# Mutating a nanobody against a phage tail assembly chaperone

The target was a phage tail assembly chaperone from Pseudomonas, or possibly one domain of it. The modelled site combined short strands and their neighbouring loops with a loop near the C-terminus.

Target sequence: MSAVQLFYCLPSGQFYGSWLGDPEEDHNELSERGYIEVPSAPESTKYYWDAELQAFYLPPSAEDERKWRDELLPVYGALRDRHRDEIELGRGTTLTSAQYAELLALLQALRDWPQSELFPATEHRPVAPDWLAELTH

Starting nanobody (VHH): ELQLVESGGGLVQAGGSLTVSCAASGFTFSDNPMGWSRQAPGKERELVAAISMDGITRYADTVKGRFTISRDNAKNTLYLQMNSLKPEDTAMYYCAKNDFEGYKRSLYWGQGTQVTVSG

Predicted structure:
């Protein structure tokens, strides 16, 4: 018995699958179709092989980035609404005027995130100021 | 902002040991595979070691058994322990990760840290 477990990615780098096979016979057929042999399987077919790092990665997802943005908008929106209510009631405000301006800028950046040329790259998300991250935890 | 800052390089005698480290910020460190590459004068950059998100390591044949890559996800720090150093290990060492501009993938790496092995 000479079958070994083989792992392949599509030519795009996306993980295709694993199966038992003969490396000489299966490699030749898949290699001719442009498939890429990889040393192991990742958790799912959502992963892509990075030949330069010799590691799997998850590419950015527009769906995931929209969900991330949509989950934050009501949280920060509530702080904006509270500030407006405090002003209308003639009370002292939880946020300073400078903090409120930063909050409004963040809300606008979040609404505009899907229009950015850098969307959906997670590394380029709008960044909340430190004081806001602390306040919401 | 995405940053990778390498440190810990220096001059070491052949046969010695050195640890270089890479402080990472501006991304979720634990969600990213990481790597160490090196470039000696007049040579192409080469992958030295890599570590997956779940800690699986890989090494270039030229360093296997001598170098150890590790990560501390709590400190957002990548390490390379180099033992039994040889003059041919002399190079600028770079920490690397995937970077995306929209859907476009490229490698990002820092300014590097110089390792010089004498003797």
């Amino acid at each position: 018995m000479s079958a070994v477990q083989l792992f392949y990615c599509l030519p795009s780098g996306q993980f295709y699958g694993s199966w038992l096979g003969d490396p000489e016979e299966d490699h030749n057929e898949l290699s001719e179709r442009g498939y890429i042999e990889v040393p192991s399987a990742p958790e799912s077919t959502k992963y892509y092989w990075d030949a330069e790092l010799q590691a799997f990665y998850l590419p950015p997802s527009a769906e995931d980035e929209r969900k991330w943005r949509d989950e934050l908008l009501p949280v920060y929106g509530a702080l904006r609404d509270r500030h407006r209510d405090e002003i209308e009631l003639g009370r002292g405000t939880t946020l300073t005027s400078a903090q409120y301006a930063e909050l409004l800028a963040l809300l606008q950046a979040l609404r505009d995130w899907p229009q950015s040329e850098l969307f959906p790259a997670t590394e380029h998300r709008p960044v909340a100021p430190d004081w806001l991250a602390e306040l919401t935890h | 902002e995405l940053q990778l800052v390498e440190s810990g390089g220096g001059l070491v005698q052949a046969g010695g040991s050195l640890t270089v480290s890479c402080a990472a910020s501006g991304f979720t460190f634990s969600d990213n595979p990481m790597g160490w590459s090196r470039q000696a004068p007049g040579k192409e950059r080469e992958l030295v070691a890599a570590i997956s998100m779940d800690g699986i390591t890989r090494y270039a044949d030229t360093v296997k058994g001598r170098f150890t890559i590790s990560r501390d996800n709590a400190k957002n720090t990548l390490y390379l322990q180099m033992n039994s150093l040889k003059p041919e290990d002399t190079a600028m060492y770079y920490c690397a990760k995937n970077d995306f501009e929209g859907y476009k993938r490229s490698l990002y790496w820092g300014q590097g840290t110089q390792v010089t092995v004498s003797g």

Residues are numbered sequentially along each chain, without an antibody numbering scheme. All structures and binding changes came from computational prediction, and none was measured. Each step mutated the current lead, meaning the best design up to that point.

## Step 1: F100V

Phe100, in the binder's CDR3, lay against target Tyr57 and Pro60, and its backbone hydrogen-bonded to target His124. With valine there, the nanobody was predicted to bind more weakly, so the starting design remained the current lead. The variant could not be placed reliably on the target. Valine was probably too short to cover the same surface.

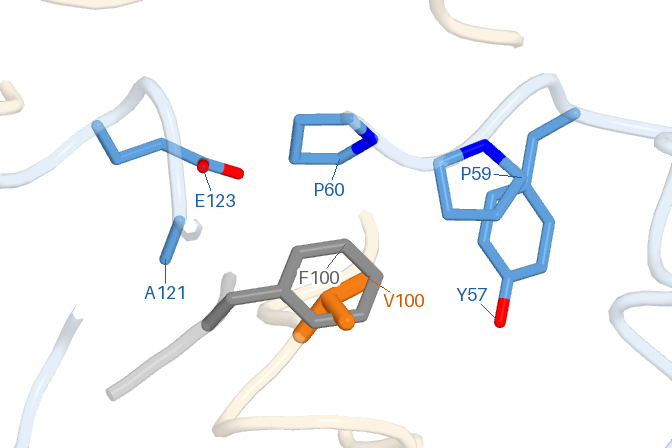
F100V beside target Tyr57 and Pro60, with the old side chain in gray, the new one in orange and target residues in blue. Throughout, dashed lines are the polar contacts of just the one model drawn; the discussion ignores those that don't recur across predictions.

## Step 2: K97L

Leucine replaced CDR3 Lys97, which formed a salt bridge with target Glu123. Predicted binding weakened, and lysine stayed. No dependable pose emerged, but a neutral side chain cannot pair with a carboxylate, so the lost charge was the likely cause.

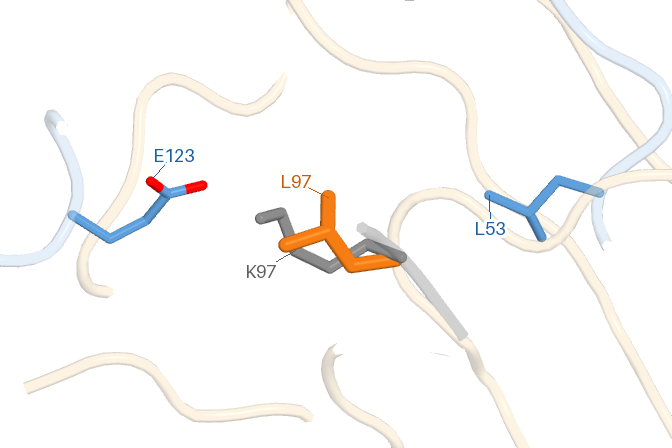
K97L overlaid on the earlier pose, with target Leu53 and Glu123.

## Step 3: Y103H

Tyr103 of CDR3, which rested on target Pro120, became histidine. This variant was predicted to bind more weakly and was dropped. Its contacts were uncertain. Aromatic rings stack well on proline, and the smaller, more polar histidine may have been a poorer partner.

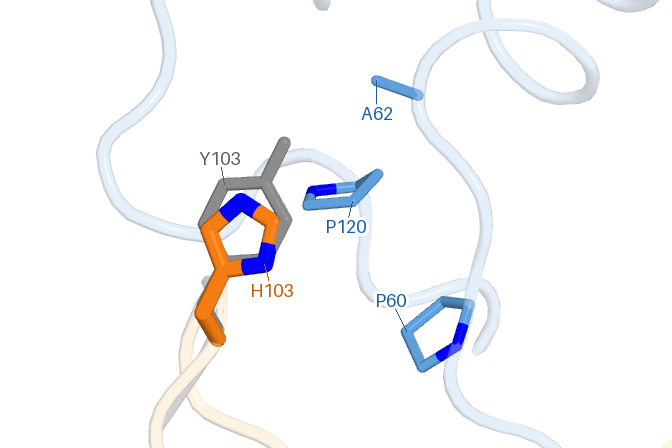
Y103H near target Pro60, Ala62 and Pro120.

## Step 4: R105I

CDR3 Arg105 made a salt bridge with target Asp50 and both packed against and hydrogen-bonded to target Tyr57. Changing it to isoleucine weakened predicted binding, so arginine was retained. The binding geometry was unresolved, though isoleucine plausibly suffered from having no charge, no side-chain donor and less reach.

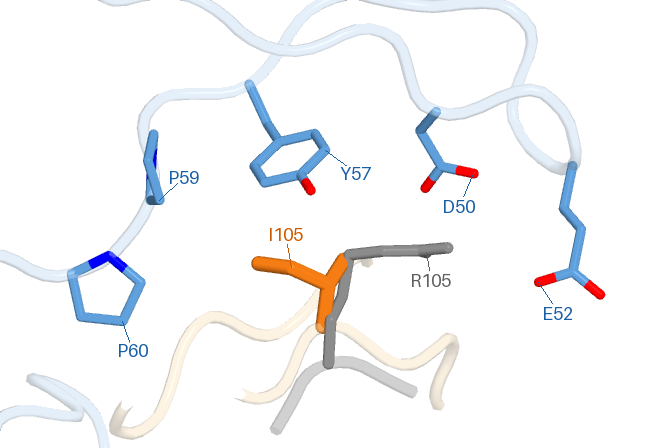
R105I overlaid on the earlier pose, with target Asp50, Glu52 and Tyr57.

## Step 5: M53Y

In CDR2, Met53 leaned on target Tyr47. The tyrosine variant was predicted to bind more tightly and became the current lead.

The new side chain kept that contact, packed against target Glu43 and hydrogen-bonded to its backbone. A ring tipped with a hydroxyl seemed to suit a loop offering both aromatic surface and an accessible backbone. Elsewhere, binder Arg105 gained packing on target Asp50 and a salt bridge to Glu52, while binder Asn98 lost its hydrogen bond to Asp50.

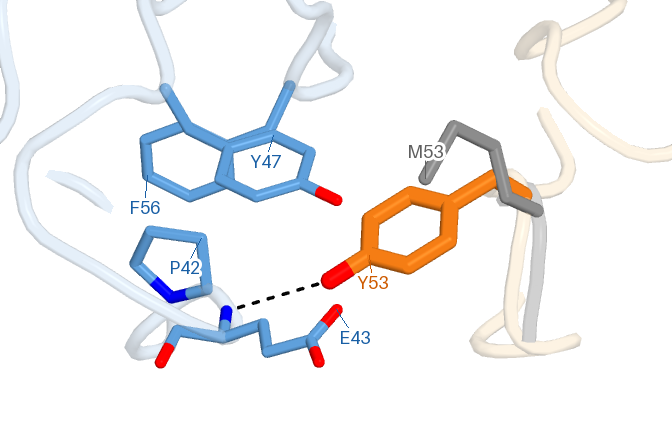
M53Y with target Glu43 and Tyr47.

## Step 6: P33M

Methionine replaced CDR1 Pro33, which nestled against target Leu53, Ala55 and Tyr57. The result was predicted to bind much more weakly and was set aside. It gave no trustworthy pose. A long, flexible side chain may have crowded the target strand, or the binder loop may have needed proline's rigidity.

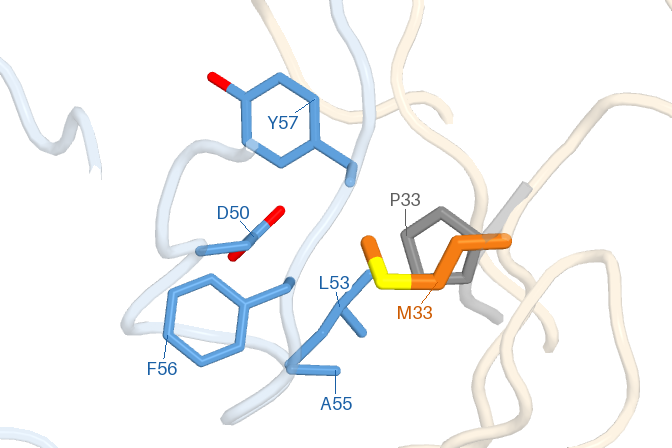
P33M facing target Leu53, Ala55 and Tyr57.

## Step 7: F100Y

This mutation added a hydroxyl to binder Phe100, the ring lying on target Tyr57 and Pro60. The prediction was for weaker binding, and phenylalanine stayed. The new ring's position was uncertain, but the hydroxyl may have lacked room or a polar partner.

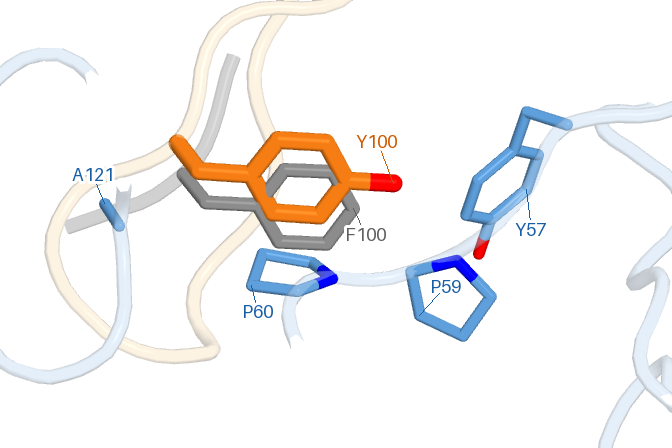
F100Y among target Tyr57, Pro59, Pro60 and Ala121.

## Step 8: F100V

Valine was tried again at binder Phe100, still in contact with target Tyr57, Pro60 and His124, now in the design carrying M53Y. Predicted binding was far weaker than for the current lead, which was unchanged. Again no reliable complex emerged. Together, the substitutions here suggested a need for a broad, wholly nonpolar ring.

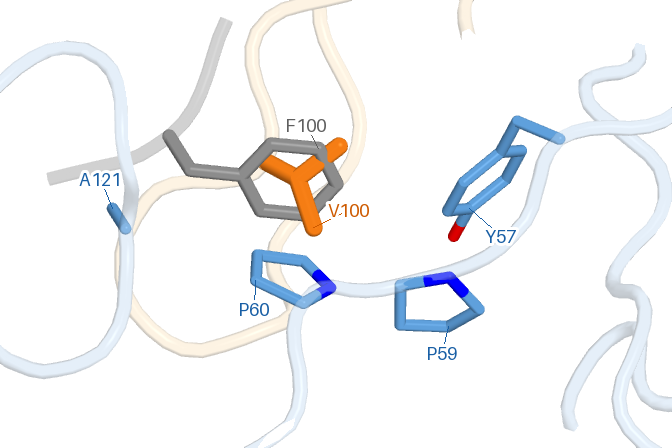
F100V among target Tyr57, Pro59, Pro60 and Ala121.

## Step 9: R58W

Arg58 of CDR2, which by this stage packed on target Pro39, became tryptophan. The variant was predicted to bind more tightly and took over as the current lead. Trp58 lay against target Gln54 and hydrogen-bonded to it. Engaging this strand residue may have been worth more than the flexible arginine's contact with the loop.

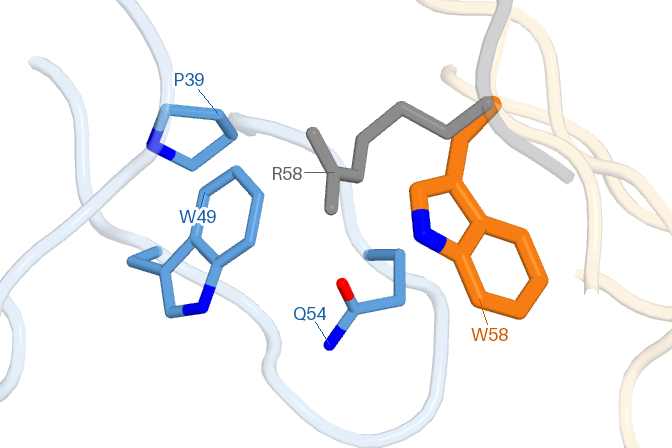
R58W near target Pro39, Trp49 and Gln54.

## Step 10: G26N/R105G

Two binder residues changed together. Gly26 in CDR1 only grazed target Glu123, whereas Arg105 packed on target Asp50 and Tyr57 and formed salt bridges with Asp50 and Glu52. The double mutant was predicted to bind much more weakly and was discarded. Its interface could not be modelled with confidence. Given step 4, removing the arginine was the likelier cause, although neither mutation was tested alone.

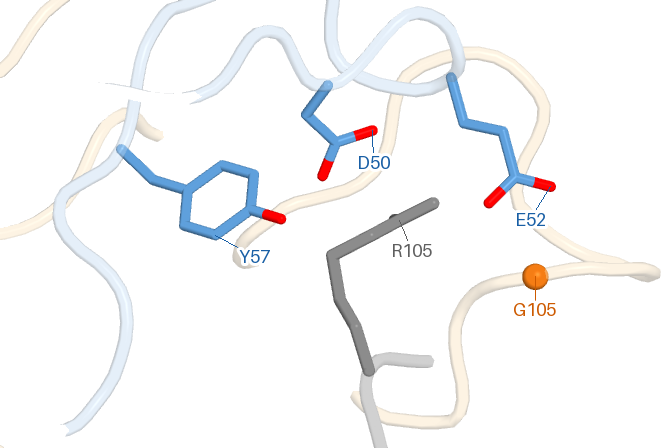
R105G overlaid on the earlier pose, with target Asp50, Glu52 and Tyr57.

## Step 11: N98Y

CDR3 Asn98 made only glancing contact with target Asp50, Leu53, Tyr57 and Glu123. Tyrosine in its place sharply weakened predicted binding and was not kept. There was no credible pose to inspect, but a large, rigid ring may not have fitted among those neighbours.

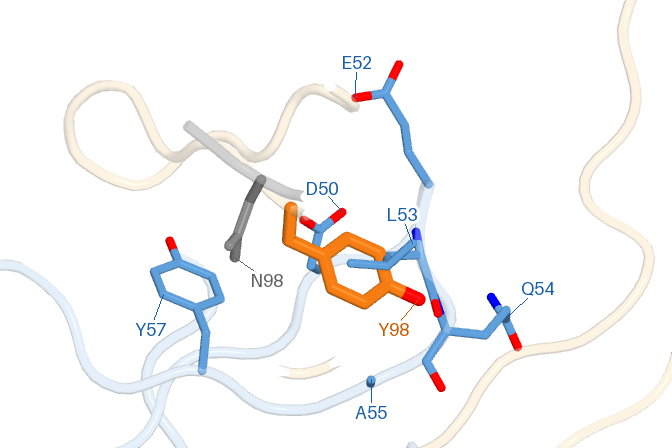
N98Y overlaid on the earlier pose, with target Asp50, Leu53 and Tyr57.

## Step 12: W58Y

Binder Trp58, with its packing and hydrogen bond to target Gln54, was exchanged for tyrosine. Predicted binding was about the same, and the current lead kept tryptophan. Tyrosine preserved the packing without the hydrogen bond, which suggested that this bond contributed little.

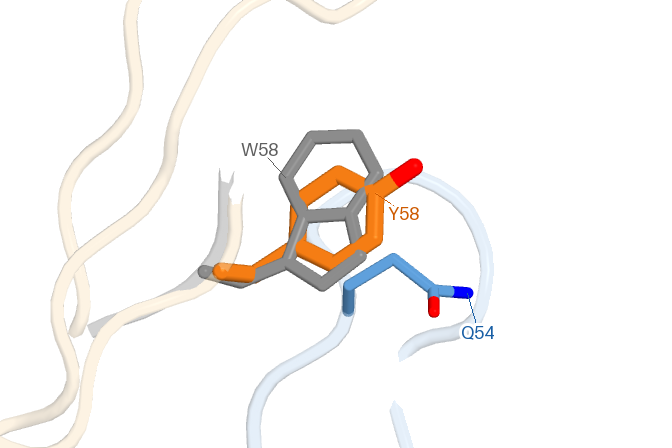
W58Y beside target Gln54.

## Step 13: A96M

At the base of CDR3, Ala96 just brushed target Leu53. A methionine variant was predicted to bind about as tightly, so alanine remained. Methionine packed on that leucine, but binder Arg105 lost its packing against target Asp50. The gain and the loss may have cancelled.

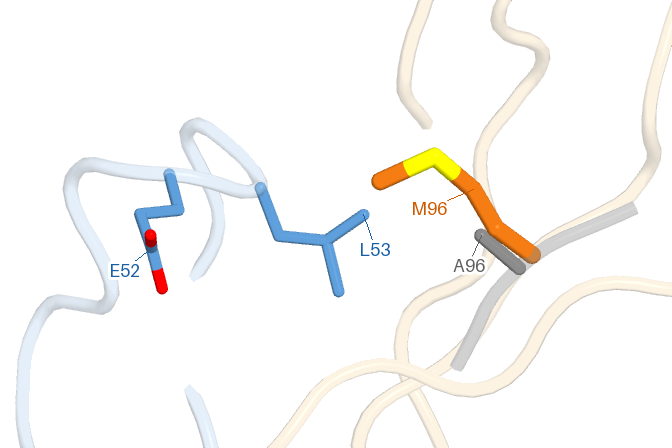
A96M next to target Glu52 and Leu53.

## Step 14: Y103P

Proline replaced binder Tyr103, the residue resting on target Pro120. This design was predicted to bind more weakly and went no further. The new proline missed Pro120 and only skimmed target Phe119. Like the histidine result, this pointed to a preference for a large aromatic side chain.

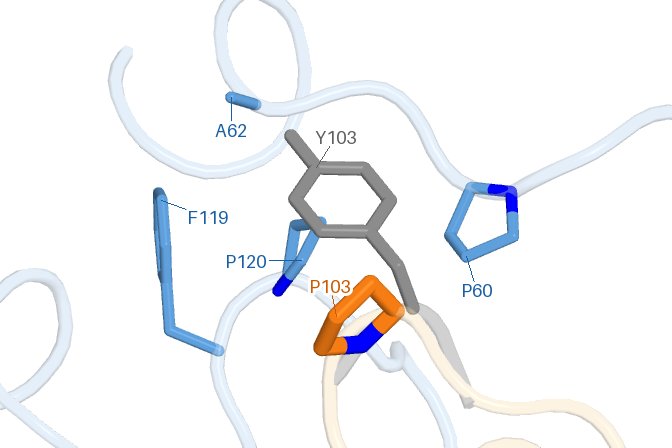
Y103P with target Pro60, Phe119 and Pro120.

## Step 15: P33Y/R105I

This step changed binder Pro33, seated on target Leu53, Ala55 and Tyr57, and binder Arg105, which engaged target Asp50, Glu52 and Tyr57. Far weaker binding was predicted, and neither mutation was carried forward. The variant's placement was unreliable. R105I had already been unfavorable alone, and a bulky ring in place of proline may have added to the cost.

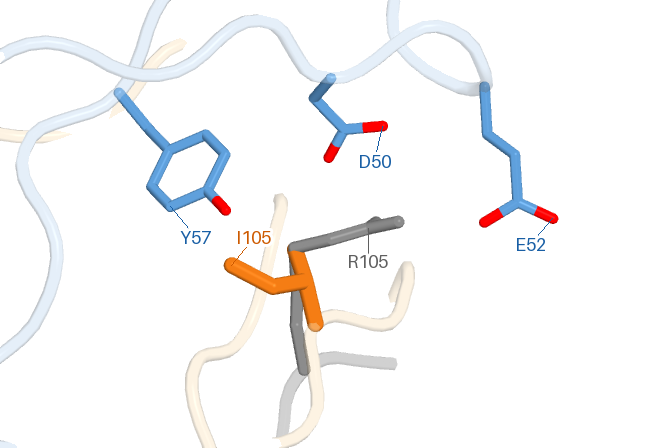
R105I overlaid on the earlier pose, with target Asp50, Glu52 and Tyr57.

## Step 16: G26N/P33M

Both mutations fell in CDR1, where Gly26 scarcely reached target Glu123 and Pro33 sat on target Leu53, Ala55 and Tyr57. The pair was predicted to bind much more weakly, leaving the current lead in place. New contacts could not be assigned. P33M alone had caused a large drop and could account for this one, so the effect of G26N remained unknown.

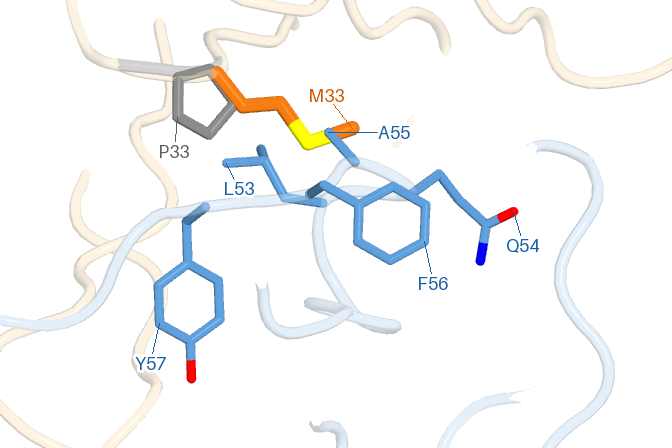
P33M overlaid on the earlier pose, with target Leu53, Ala55 and Tyr57.

## Step 17: D99S

Serine replaced CDR3 Asp99, which sat close to target Glu123, another negatively charged residue. The mutant was predicted to bind more tightly and became the current lead.

Ser99 hydrogen-bonded to that glutamate, and binder Phe100 gained a backbone hydrogen bond to it as well. The small, neutral hydroxyl group probably helped both by removing repulsion and by giving the carboxylate a donor.

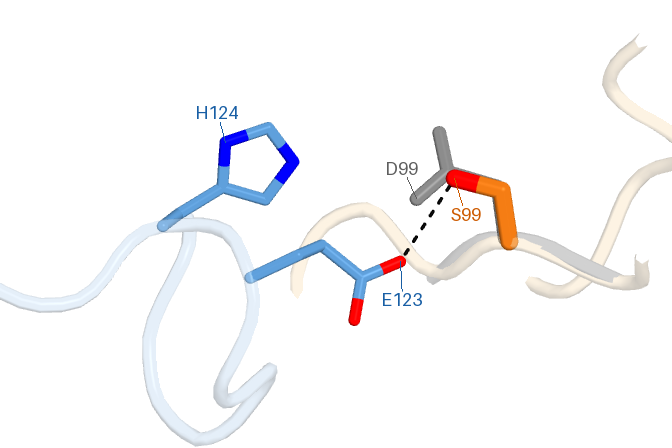
D99S beside target Glu123 and His124.

## Step 18: W58N/N98L

Binder Trp58, which packed on and hydrogen-bonded to target Gln54, became asparagine. Binder Asn98, now resting on target Leu53, became leucine. Together they gave tighter predicted binding, and both were kept.

Asn58 hydrogen-bonded to the backbone of target Gln54, and Leu98 packed against target Asp50, Leu53 and Tyr57. Binder Tyr103 also reached target Pro60. Binder Arg105 regained a hydrogen bond to target Tyr57, while losing its packing on Asp50 and its salt bridge with Glu52. Leucine may have filled a space too tight for tyrosine, but the gain could not be assigned to either mutation alone.

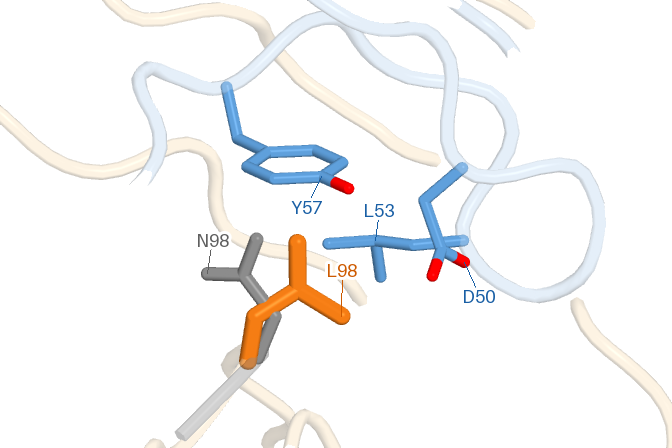
N98L among target Asp50, Leu53 and Tyr57.

## What this target wants from a binder

The best design came from step 18 and carried M53Y/R58N/N98L/D99S relative to the start. It was predicted to bind far more tightly than the starting nanobody, and its interface was modelled with confidence.

Final sequence: ELQLVESGGGLVQAGGSLTVSCAASGFTFSDNPMGWSRQAPGKERELVAAISYDGITNYADTVKGRFTISRDNAKNTLYLQMNSLKPEDTAMYYCAKLSFEGYKRSLYWGQGTQVTVSG

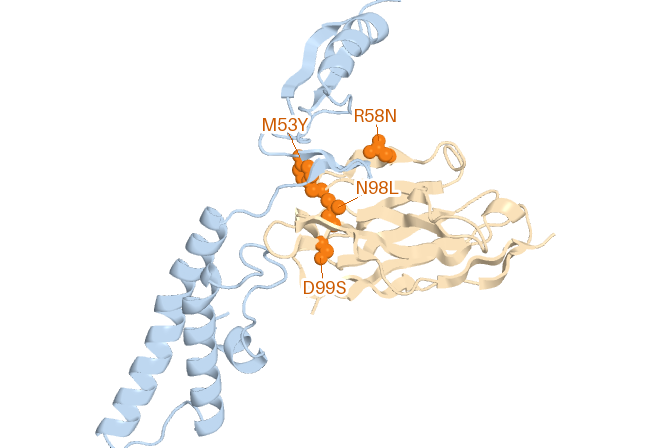
The final complex, with the target in pale blue, the binder in pale orange and side chains that differ from the start as orange spheres.

The predictions favored an interface carried mainly by CDR3, with close nonpolar packing around target Leu53, Tyr57, Pro60 and Pro120. On the binder, that meant a compact proline at 33 in CDR1, phenylalanine at 100 and a large aromatic ring at 103. Leucine fitted at 98, although it was only tested alongside another mutation.

Around this core, the predictions favored positive charges or hydrogen-bond donors facing the target's acidic residues: binder Arg105 for target Asp50, and binder Lys97 and Ser99 for target Glu123. In CDR2, they favored tyrosine at 53, able to pack on target Tyr47 and bond to the backbone of Glu43. Binder position 58 was more permissive, with tryptophan, tyrosine and asparagine each contacting target Gln54, and extra bulk at binder position 96 brought no clear benefit.

The predictions argued against an acidic residue at binder position 99, loss of the positive charge at 97 or 105, a longer side chain at 33, a bulky ring at 98, smaller residues at 100 or 103, and even an added hydroxyl on Phe100.